Interviewer: The target is an NAD(P)H-dependent oxidoreductase from Pseudomonadota, and the binder is a nanobody. What chemical problem does this site pose?

Designer: It mixes two surfaces. Target helices offer greasy or small residues such as M25, A30, L33, V163 and I166, but acids sit among and around them: E29 and D167 on the helices, D41, D157 and E161 on the loops. A binder has to cover the greasy part while giving those acids suitable partners.

Interviewer: Here are the two chains, each numbered sequentially from its first residue rather than by an antibody scheme.

Target: MSRKLRLLGISGSLRENSYSTALLMALSEATTLEADYEYADIGSLPHFNQDLYVDPLMDSVQKIRDQIAVADGIVISSPEYNHGIPGVLKNALDWASRPHNNSPLRDKPVLILTSSPAFTGGVRAQYQIREALVSALARPVNTPEIVIGNIGTKIVDGQFEDVAAIDFAVAAFKRMSDEINGIS
Starting nanobody: QVQLVETGGGLVQPGGSLRLSCAASGFDFSDRRMGWARQVPGKGLEWVSYISRSGTEYYQDSVKGRFTISRDNAKSTVYLQMNSLKPEDTAVYYCATGAYDKETKRLTISWGQGTQVTVSS

In silico complex, binder last:
């Protein structure tokens, strides 16, 4: 029997009742028998500045890098702001992608979920996140894109409750799990 | 302190029915997703069904159409109606609820003690 995966969840939104956070939590709850989740605090990071990349790293920067390093995989759930990746999420990836070609992101499996109140479901953010991860030598999981449109209609009392979307995300999670465990 | 107490397990013949109940206390029941997991002999623990606080129901494929989850917020109780039972449904059934702990930034699950369901001729 495979051991539980150690996963890092990252929401690309800081607001209290974020749709992206609700989506992340719904997937986490649906997969708690297969994975133990820890969650990143990307709001605590300073703006990326190469002059600040010095030893010892600031505590918040060191924390997220350590979380990435020990995780078996990462689950990112992100909105699309201004047709792209949210600034706070990009900033987290900028800090986590150092040093070049040898960062904690190297070879890290990453499952990406995007969502939007619009029909398009954050599809543009999906590609920007994937490109940033590929540049950092991470391993975005090869699965159909998880792009959730009209997400406001799928939230009930702050919880994401679209059964078909949860099933689709769980199927993608299983593919990531198989890759991590060497089954695929 | 979260407490979950399952009842309603037992021995039943194939094709029979059982209704499991889980009485909950120590938390705001109406604000929580509730679920049932089972441990089948020789296999690990698996989700069977869960129900959101708004009543949206989720089922694993092997029980769809045979099992029905429900909740009664006034009684702080979640139920699992199990119909058309098969020998492969034999397991210890656990009631569960999850919570996000802001302090530790972790999702945790609280479990009941479990109730045995045996489907046998």
């Amino acid at each position: 029997m495979s051991r539980k995966l150690r996963l890092l969840g990252i929401s690309g939104s800081l607001r209290e009742n974020s749709y992206s956070t609700a989506l992340l939590m719904a997937l986490s709850e649906a997969t708690t028998l297969e994975a133990d989740y820890e969650y990143a605090d990307i709001g605590s990071l300073p703006h990326f500045n190469q002059d600040l990349y010095v030893d010892p790293l600031m505590d918040s920067v060191q924390k997220i890098r350590d979380q990435i390093a020990v995780a078996d995989g990462i689950v990112i759930s992100s909105p699309e702001y201004n047709h792209g990746i949210p600034g706070v999420l990009k900033n987290a990836l900028d800090w986590a992608s150092r040093p070049h070609n040898n960062s904690p992101l190297r070879d890290k499996p990453v499952l990406i979920l995007t969502s939007s109140p619009a029909f398009t479901g954050g599809v543009r953010a999906q590609y920007q996140i994937r490109e940033a991860l590929v540049s950092a030598l991470a391993r975005p999981v090869n699965t159909p894109e998880i792009v959730i449109g009209n997400i406001g209609t799928k939230i009930v009392d702050g919880q994401f409750e679209d059964v078909a979307a949860i099933d689709f995300a769980v199927a993608a999670f299983k593919r990531m799990s198989d890759e991590i465990n060497g089954i695929s | 302190q979260v407490q979950l107490v399952e009842t309603g397990g037992g021995l039943v013949q194939p094709g029979g029915s059982l209704r499991l109940s889980c009485a909950a206390s120590g938390f705001d029941f109406s604000d929580r997703r509730m679920g049932w997991a089972r441990q089948v002999p020789g296999k690990g623990l698996e989700w069977v069904s869960y129900i959101s606080r708004s009543g949206t129901e989720y089922y694993q494929d092997s029980v769809k159409g045979r099992f029905t989850i429900s909740r009664d917020n006034a009684k702080s109780t979640v139920y699992l109606q199990m119909n058309s039972l098969k020998p492969e449904d034999t397991a210890v059934y656990y009631c569960a609820t999850g919570a996000y702990d802001k302090e530790t930034k972790r999702l945790t699950i609280s479990w009941g003690q479990g109730t045995q369901v045996t489907v046998s001729s």

Designer: One caution: the structures are models and the outcomes are scores computed from them, so nothing here is a measurement.

Interviewer: The first candidate is Y to I at position 50, in CDR2. Does it lose or gain affinity relative to the current lead, the starting design?

Designer: It is predicted to lose affinity, so the starting design stays the lead. The binder's Y50 only grazes A30 and I166 on the target, and the model can't place I50 reliably. Perhaps the aromatic ring matters, but such light contact doesn't really explain the drop.

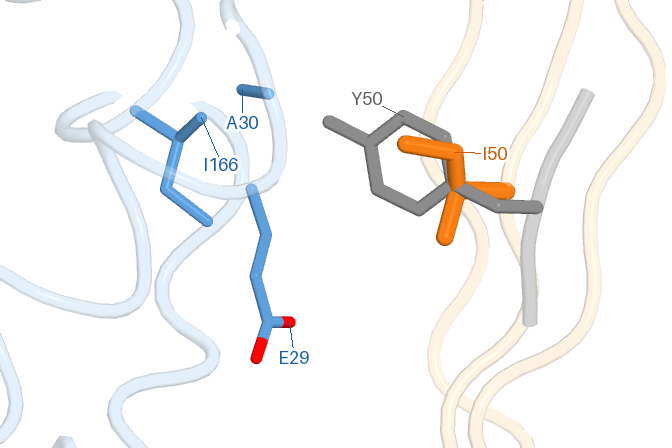
Y50I on the binder, with the old side chain in gray, the new one in orange and target residues E29, A30 and I166 in blue. Only one of the repeated predictions is pictured each time, with dashes for its possible hydrogen bonds; the description keeps to bonds found in a majority of the models.

Interviewer: Next, a double mutation: R to H at position 33 in CDR1, with R to N at position 106 in CDR3. Is complex formation favoured or disfavoured?

Designer: Strongly disfavoured, by prediction, and the lead is unchanged. R33 lies against the target's E29 and forms a salt bridge with it, while R106 lightly touches Y37 and Y39. Neither replacement settles into a dependable position. Losing arginine's full positive charge beside E29 may hurt, but this pair can't say which mutation does the damage.

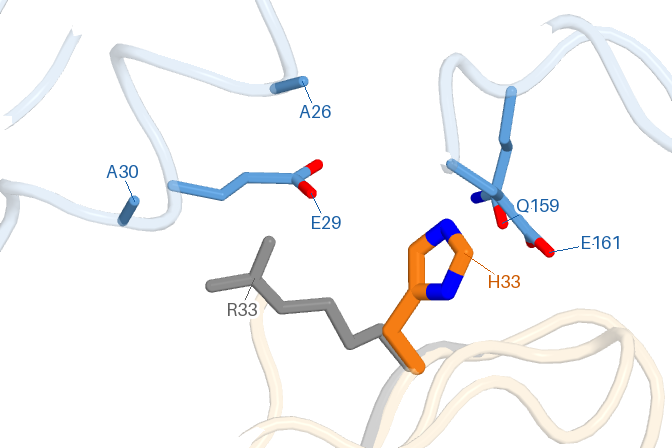
R33H laid onto the earlier design's pose, near target residues A26, E29, A30, Q159 and E161.

Interviewer: Now R to Q at position 33 alone. Does it tend to improve or spoil binding?

Designer: It is predicted to spoil it badly, and the starting design remains the lead. Q33 is polar but uncharged, so it can't keep the salt bridge to E29, and its modelled position is uncertain. The missing charge is the likeliest reason.

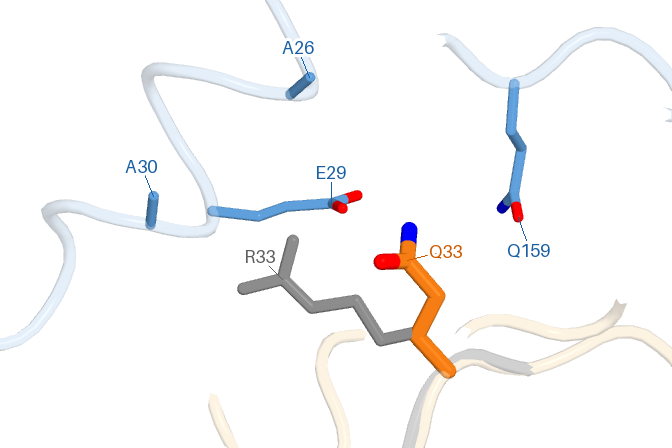
R33Q laid onto the earlier design's pose, near target residues A26, E29, A30 and Q159.

Interviewer: Y to T at position 58, in CDR2. Is binding gained or reduced?

Designer: Reduced, the model predicts, so this one is dropped. Y58 rests against V163 and I166 on a target helix. T58 only brushes V163, probably because it is too small to cover both.

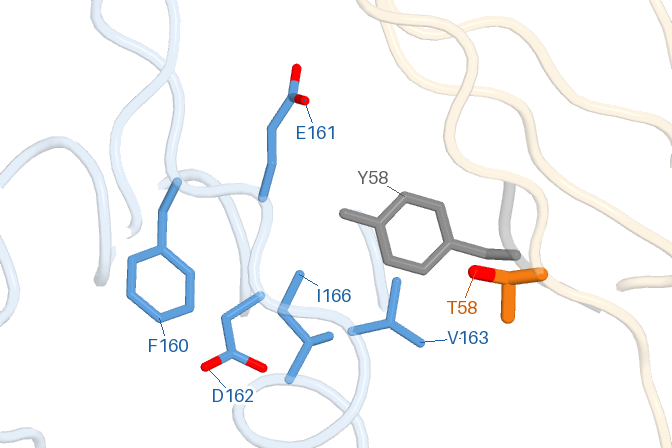
Y58T on the binder, facing target residues F160, E161, D162, V163 and I166.

Interviewer: Assume K to A at position 102, in CDR3, were introduced. Is binding predicted to drop?

Designer: No, it's predicted to stay about level, and the lead stays as it is. Neither K102 nor A102 holds a lasting contact with the target. That fits a side chain whose charge does no work here.

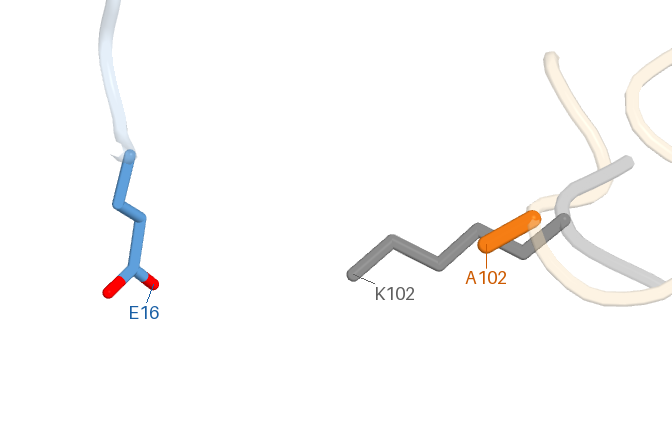
K102A on the binder, with target residue E16 drawn.

Interviewer: R to W at position 33. Is binding lower or higher?

Designer: Much lower, by prediction, and the lead doesn't change. Tryptophan is large and aromatic, but it can't replace the salt bridge to E29, and the model finds no trustworthy placement for it. Bulk doesn't seem to make up for lost charge.

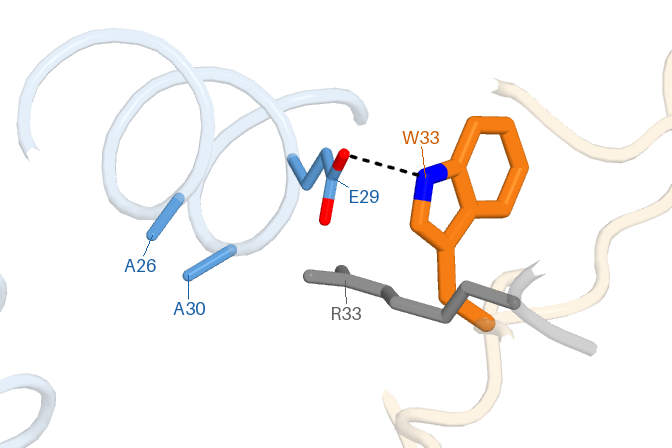
R33W on the binder, near target residues A26, E29 and A30.

Interviewer: R to I at position 53, in CDR2. Does this candidate lose or gain affinity?

Designer: It is expected to lose affinity, so the starting design is kept. The side chain of R53 hydrogen-bonds to the backbone of the target's D157 and also lies against D157 and Q159. I53 can't form side-chain hydrogen bonds, and its position is unclear. A greasy side chain looks poorly matched to this polar loop.

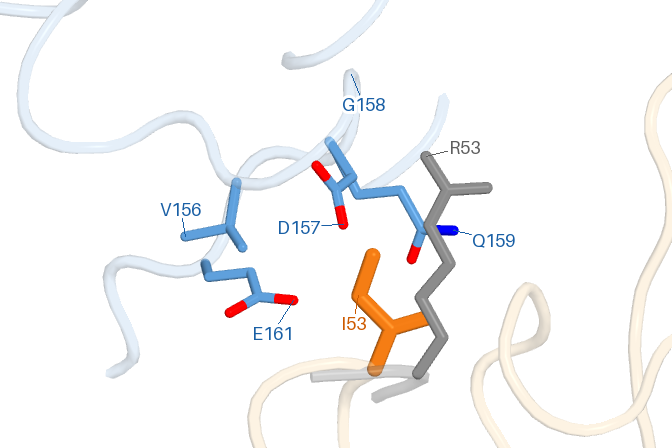
R53I on the binder, near target residues V156, D157, G158, Q159 and E161.

Interviewer: Back to position 50, with Y to L. Is complex formation favoured or disfavoured?

Designer: Disfavoured, according to the prediction, and the lead holds. As with isoleucine, the slight contact with A30 and I166 gives way to a side chain the model can't place well. Both aliphatic replacements lack tyrosine's ring and hydroxyl, though the contacts don't show which matters.

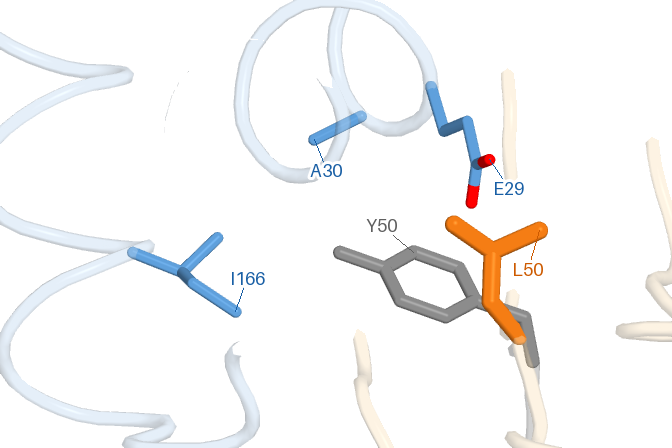
Y50L on the binder, near target residues E29, A30 and I166.

Interviewer: G to S at position 98, in CDR3. Does it tend to improve or spoil binding?

Designer: It is predicted to improve it, so G98S becomes the current lead. G98 has no lasting contact with the target, whereas S98 just reaches E29. A small polar group beside an acid is plausible chemistry, but so slight a contact explains the gain only in part.

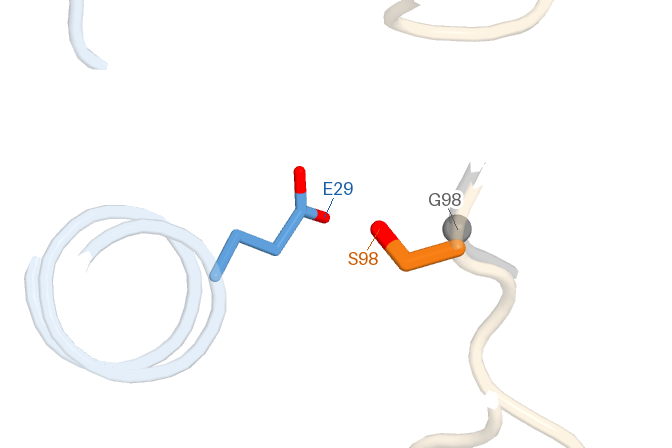
G98S on the binder, with target residue E29 drawn.

Interviewer: On that lead, R to L at position 33. Is binding gained or reduced?

Designer: Sharply reduced, by prediction, so G98S stays the lead without it. L33 has no charge to offer E29, and its placement is unreliable. The greasy residues nearby don't appear to compensate.

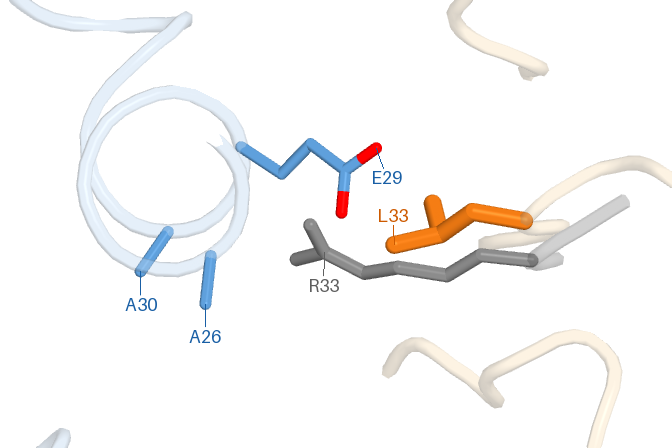
R33L on the binder, near target residues A26, E29 and A30.

Interviewer: Assume R to G at position 33 were introduced. Is binding predicted to drop?

Designer: Yes, by a wide margin, and the lead is unchanged. Glycine has no side chain, so both the contact with E29 and the salt bridge go.

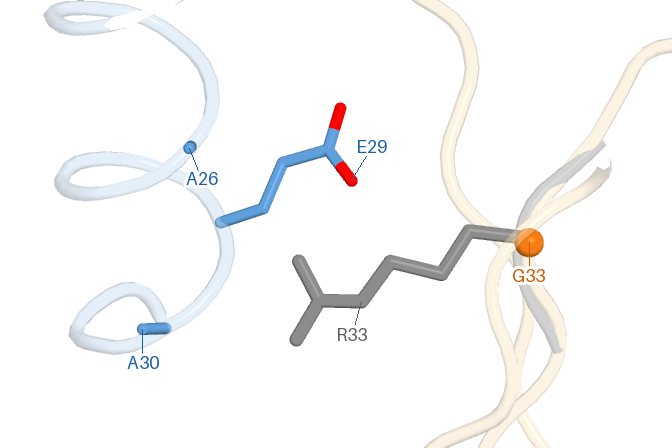
R33G laid onto the earlier design's pose, near target residues A26, E29 and A30.

Interviewer: R to S at position 33. Is binding lower or higher?

Designer: Far lower, in the model's estimate, so G98S remains the lead. Serine is polar, but it is short and uncharged, and the model gives it no clear position. Polarity alone doesn't seem enough opposite E29.

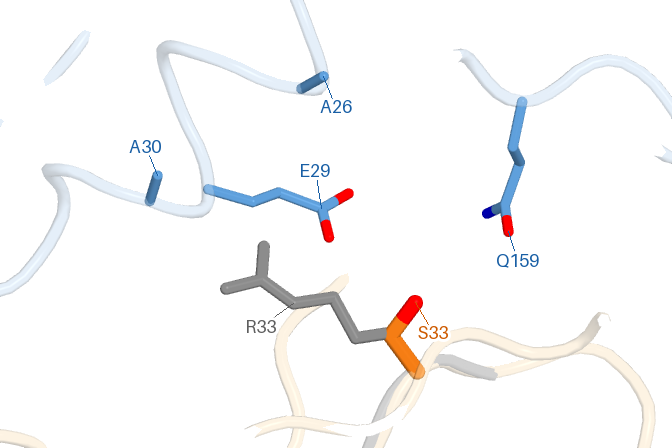
R33S laid onto the earlier design's pose, near target residues A26, E29, A30 and Q159.

Interviewer: Another pair: R to W at position 33 with I to K at position 109, in CDR3. Does it lose or gain affinity?

Designer: It is predicted to lose a great deal, and the lead stands. R33 gives up its salt bridge to E29, and I109 gives up its contact with the target's T32; neither new side chain is placed reliably. R33W did about as badly alone, so the effect of I109K remains unknown.

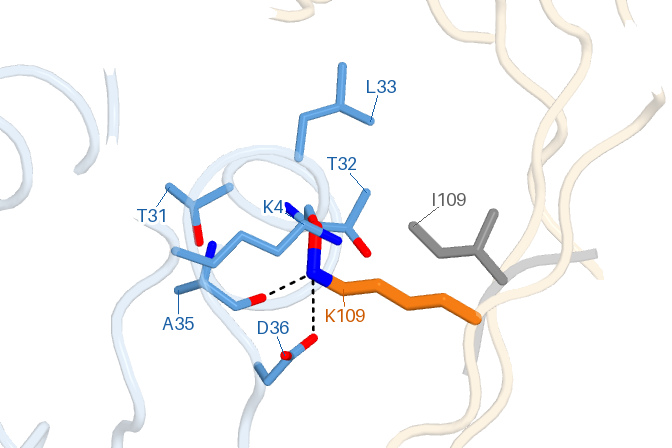
I109K on the binder, near target residues K4, T31, T32, L33, A35 and D36.

Interviewer: K to R at position 105, in CDR3. Is complex formation favoured or disfavoured?

Designer: Favoured, by prediction, so K105R joins G98S in the current lead. In the previous lead, K105 only skims Y37, E38, Y39 and D41. R105 lies firmly against D41, and its backbone pairs with that of Y39. Nearby, L107 gains a backbone pairing with Y37 and contact with Y39. The positive charge is kept, so arginine's larger, flatter head group may simply suit this edge better.

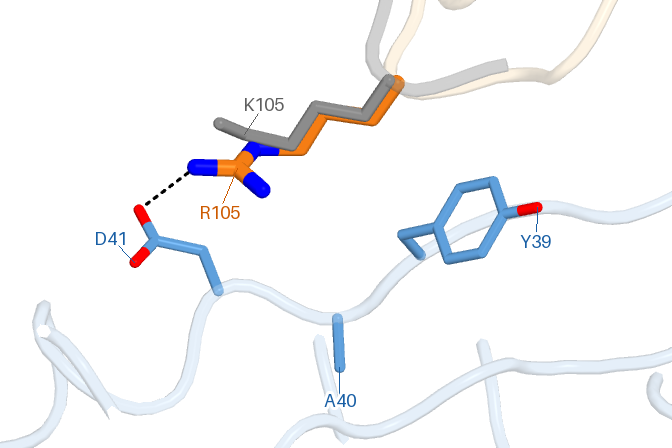
K105R on the binder, near target residues Y39, A40 and D41.

Interviewer: Last, a CDR2 pair: R to N at position 53 with Y to R at position 58. Does it tend to improve or spoil binding?

Designer: It is predicted to improve it, and both mutations are carried forward. R53's side-chain hydrogen bond to the backbone of D157 is replaced by one from N53's own backbone to Q159. R58 keeps contact with V163, adds I166 and forms a salt bridge with D167. R33 also shifts: it loses a hydrogen bond to the backbone of E29 but gains one to that of F160, plus contact with A26 and Q159. The new charge pair is a likely contributor, but neither mutation was tried alone, so the credit can't be divided.

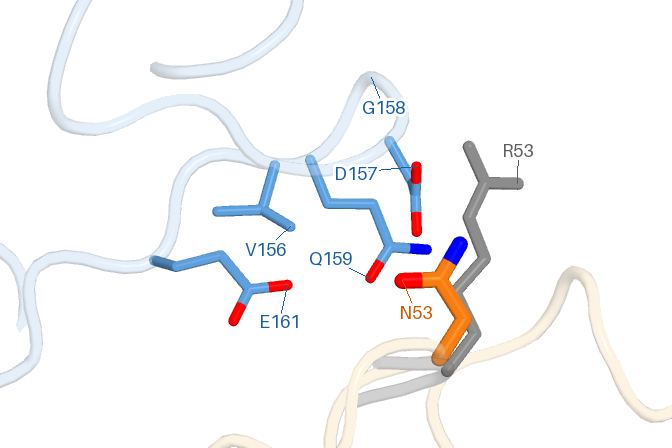
R53N on the binder, near target residues V156, D157, G158, Q159 and E161.

Interviewer: So which design ends up best?

Designer: The last one, carrying R53N, Y58R, G98S and K105R. It is predicted to bind far better than the starting design.

Final nanobody: QVQLVETGGGLVQPGGSLRLSCAASGFDFSDRRMGWARQVPGKGLEWVSYISNSGTERYQDSVKGRFTISRDNAKSTVYLQMNSLKPEDTAVYYCATSAYDKETRRLTISWGQGTQVTVSS

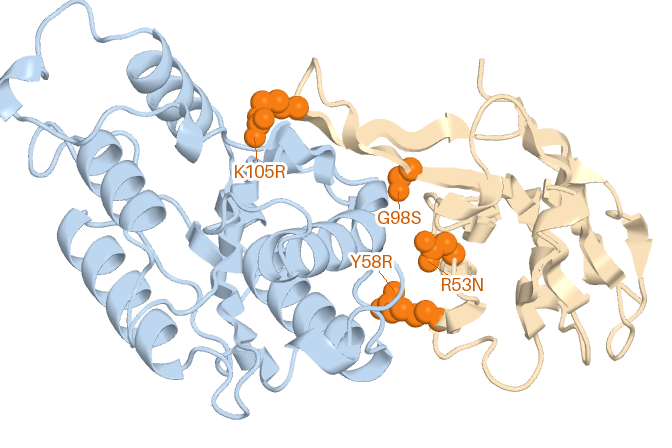
The whole final complex, with the target in pale blue, the binder in pale orange and the side chains that differ from the start as orange spheres.

Interviewer: What, then, does this target want from a binder?

Designer: Above all, the predictions favor arginine at position 33, facing E29. Q, W, L, G and S all fare far worse there, and H does too, though only alongside R106N. Position 58 needs a side chain long enough to cover V163 and I166; threonine falls short, while arginine also reaches D167, with the doubt that it was tested only with R53N. At 53, the polar loop around Q159 appears to tolerate asparagine, in that same pair, but not isoleucine.

In CDR3, the predictions favor a small polar residue at 98, near E29, and arginine over lysine at 105, by D41. Position 102 seems free to vary.

Keep Y50, since both aliphatic replacements look worse, even if its contacts don't say why. Some contacts appear in both the first and final models but were never tested: S52, S54 and T56 hydrogen-bond to E161, L45, W47 and W111 cover L33, and Y100 meets M25 and Y39. Leaving them alone is the cautious choice.

The general lesson is to answer the target's acids with well-placed positive or polar groups, keep the greasy patches covered, and avoid trading a charge partner for bulk or grease.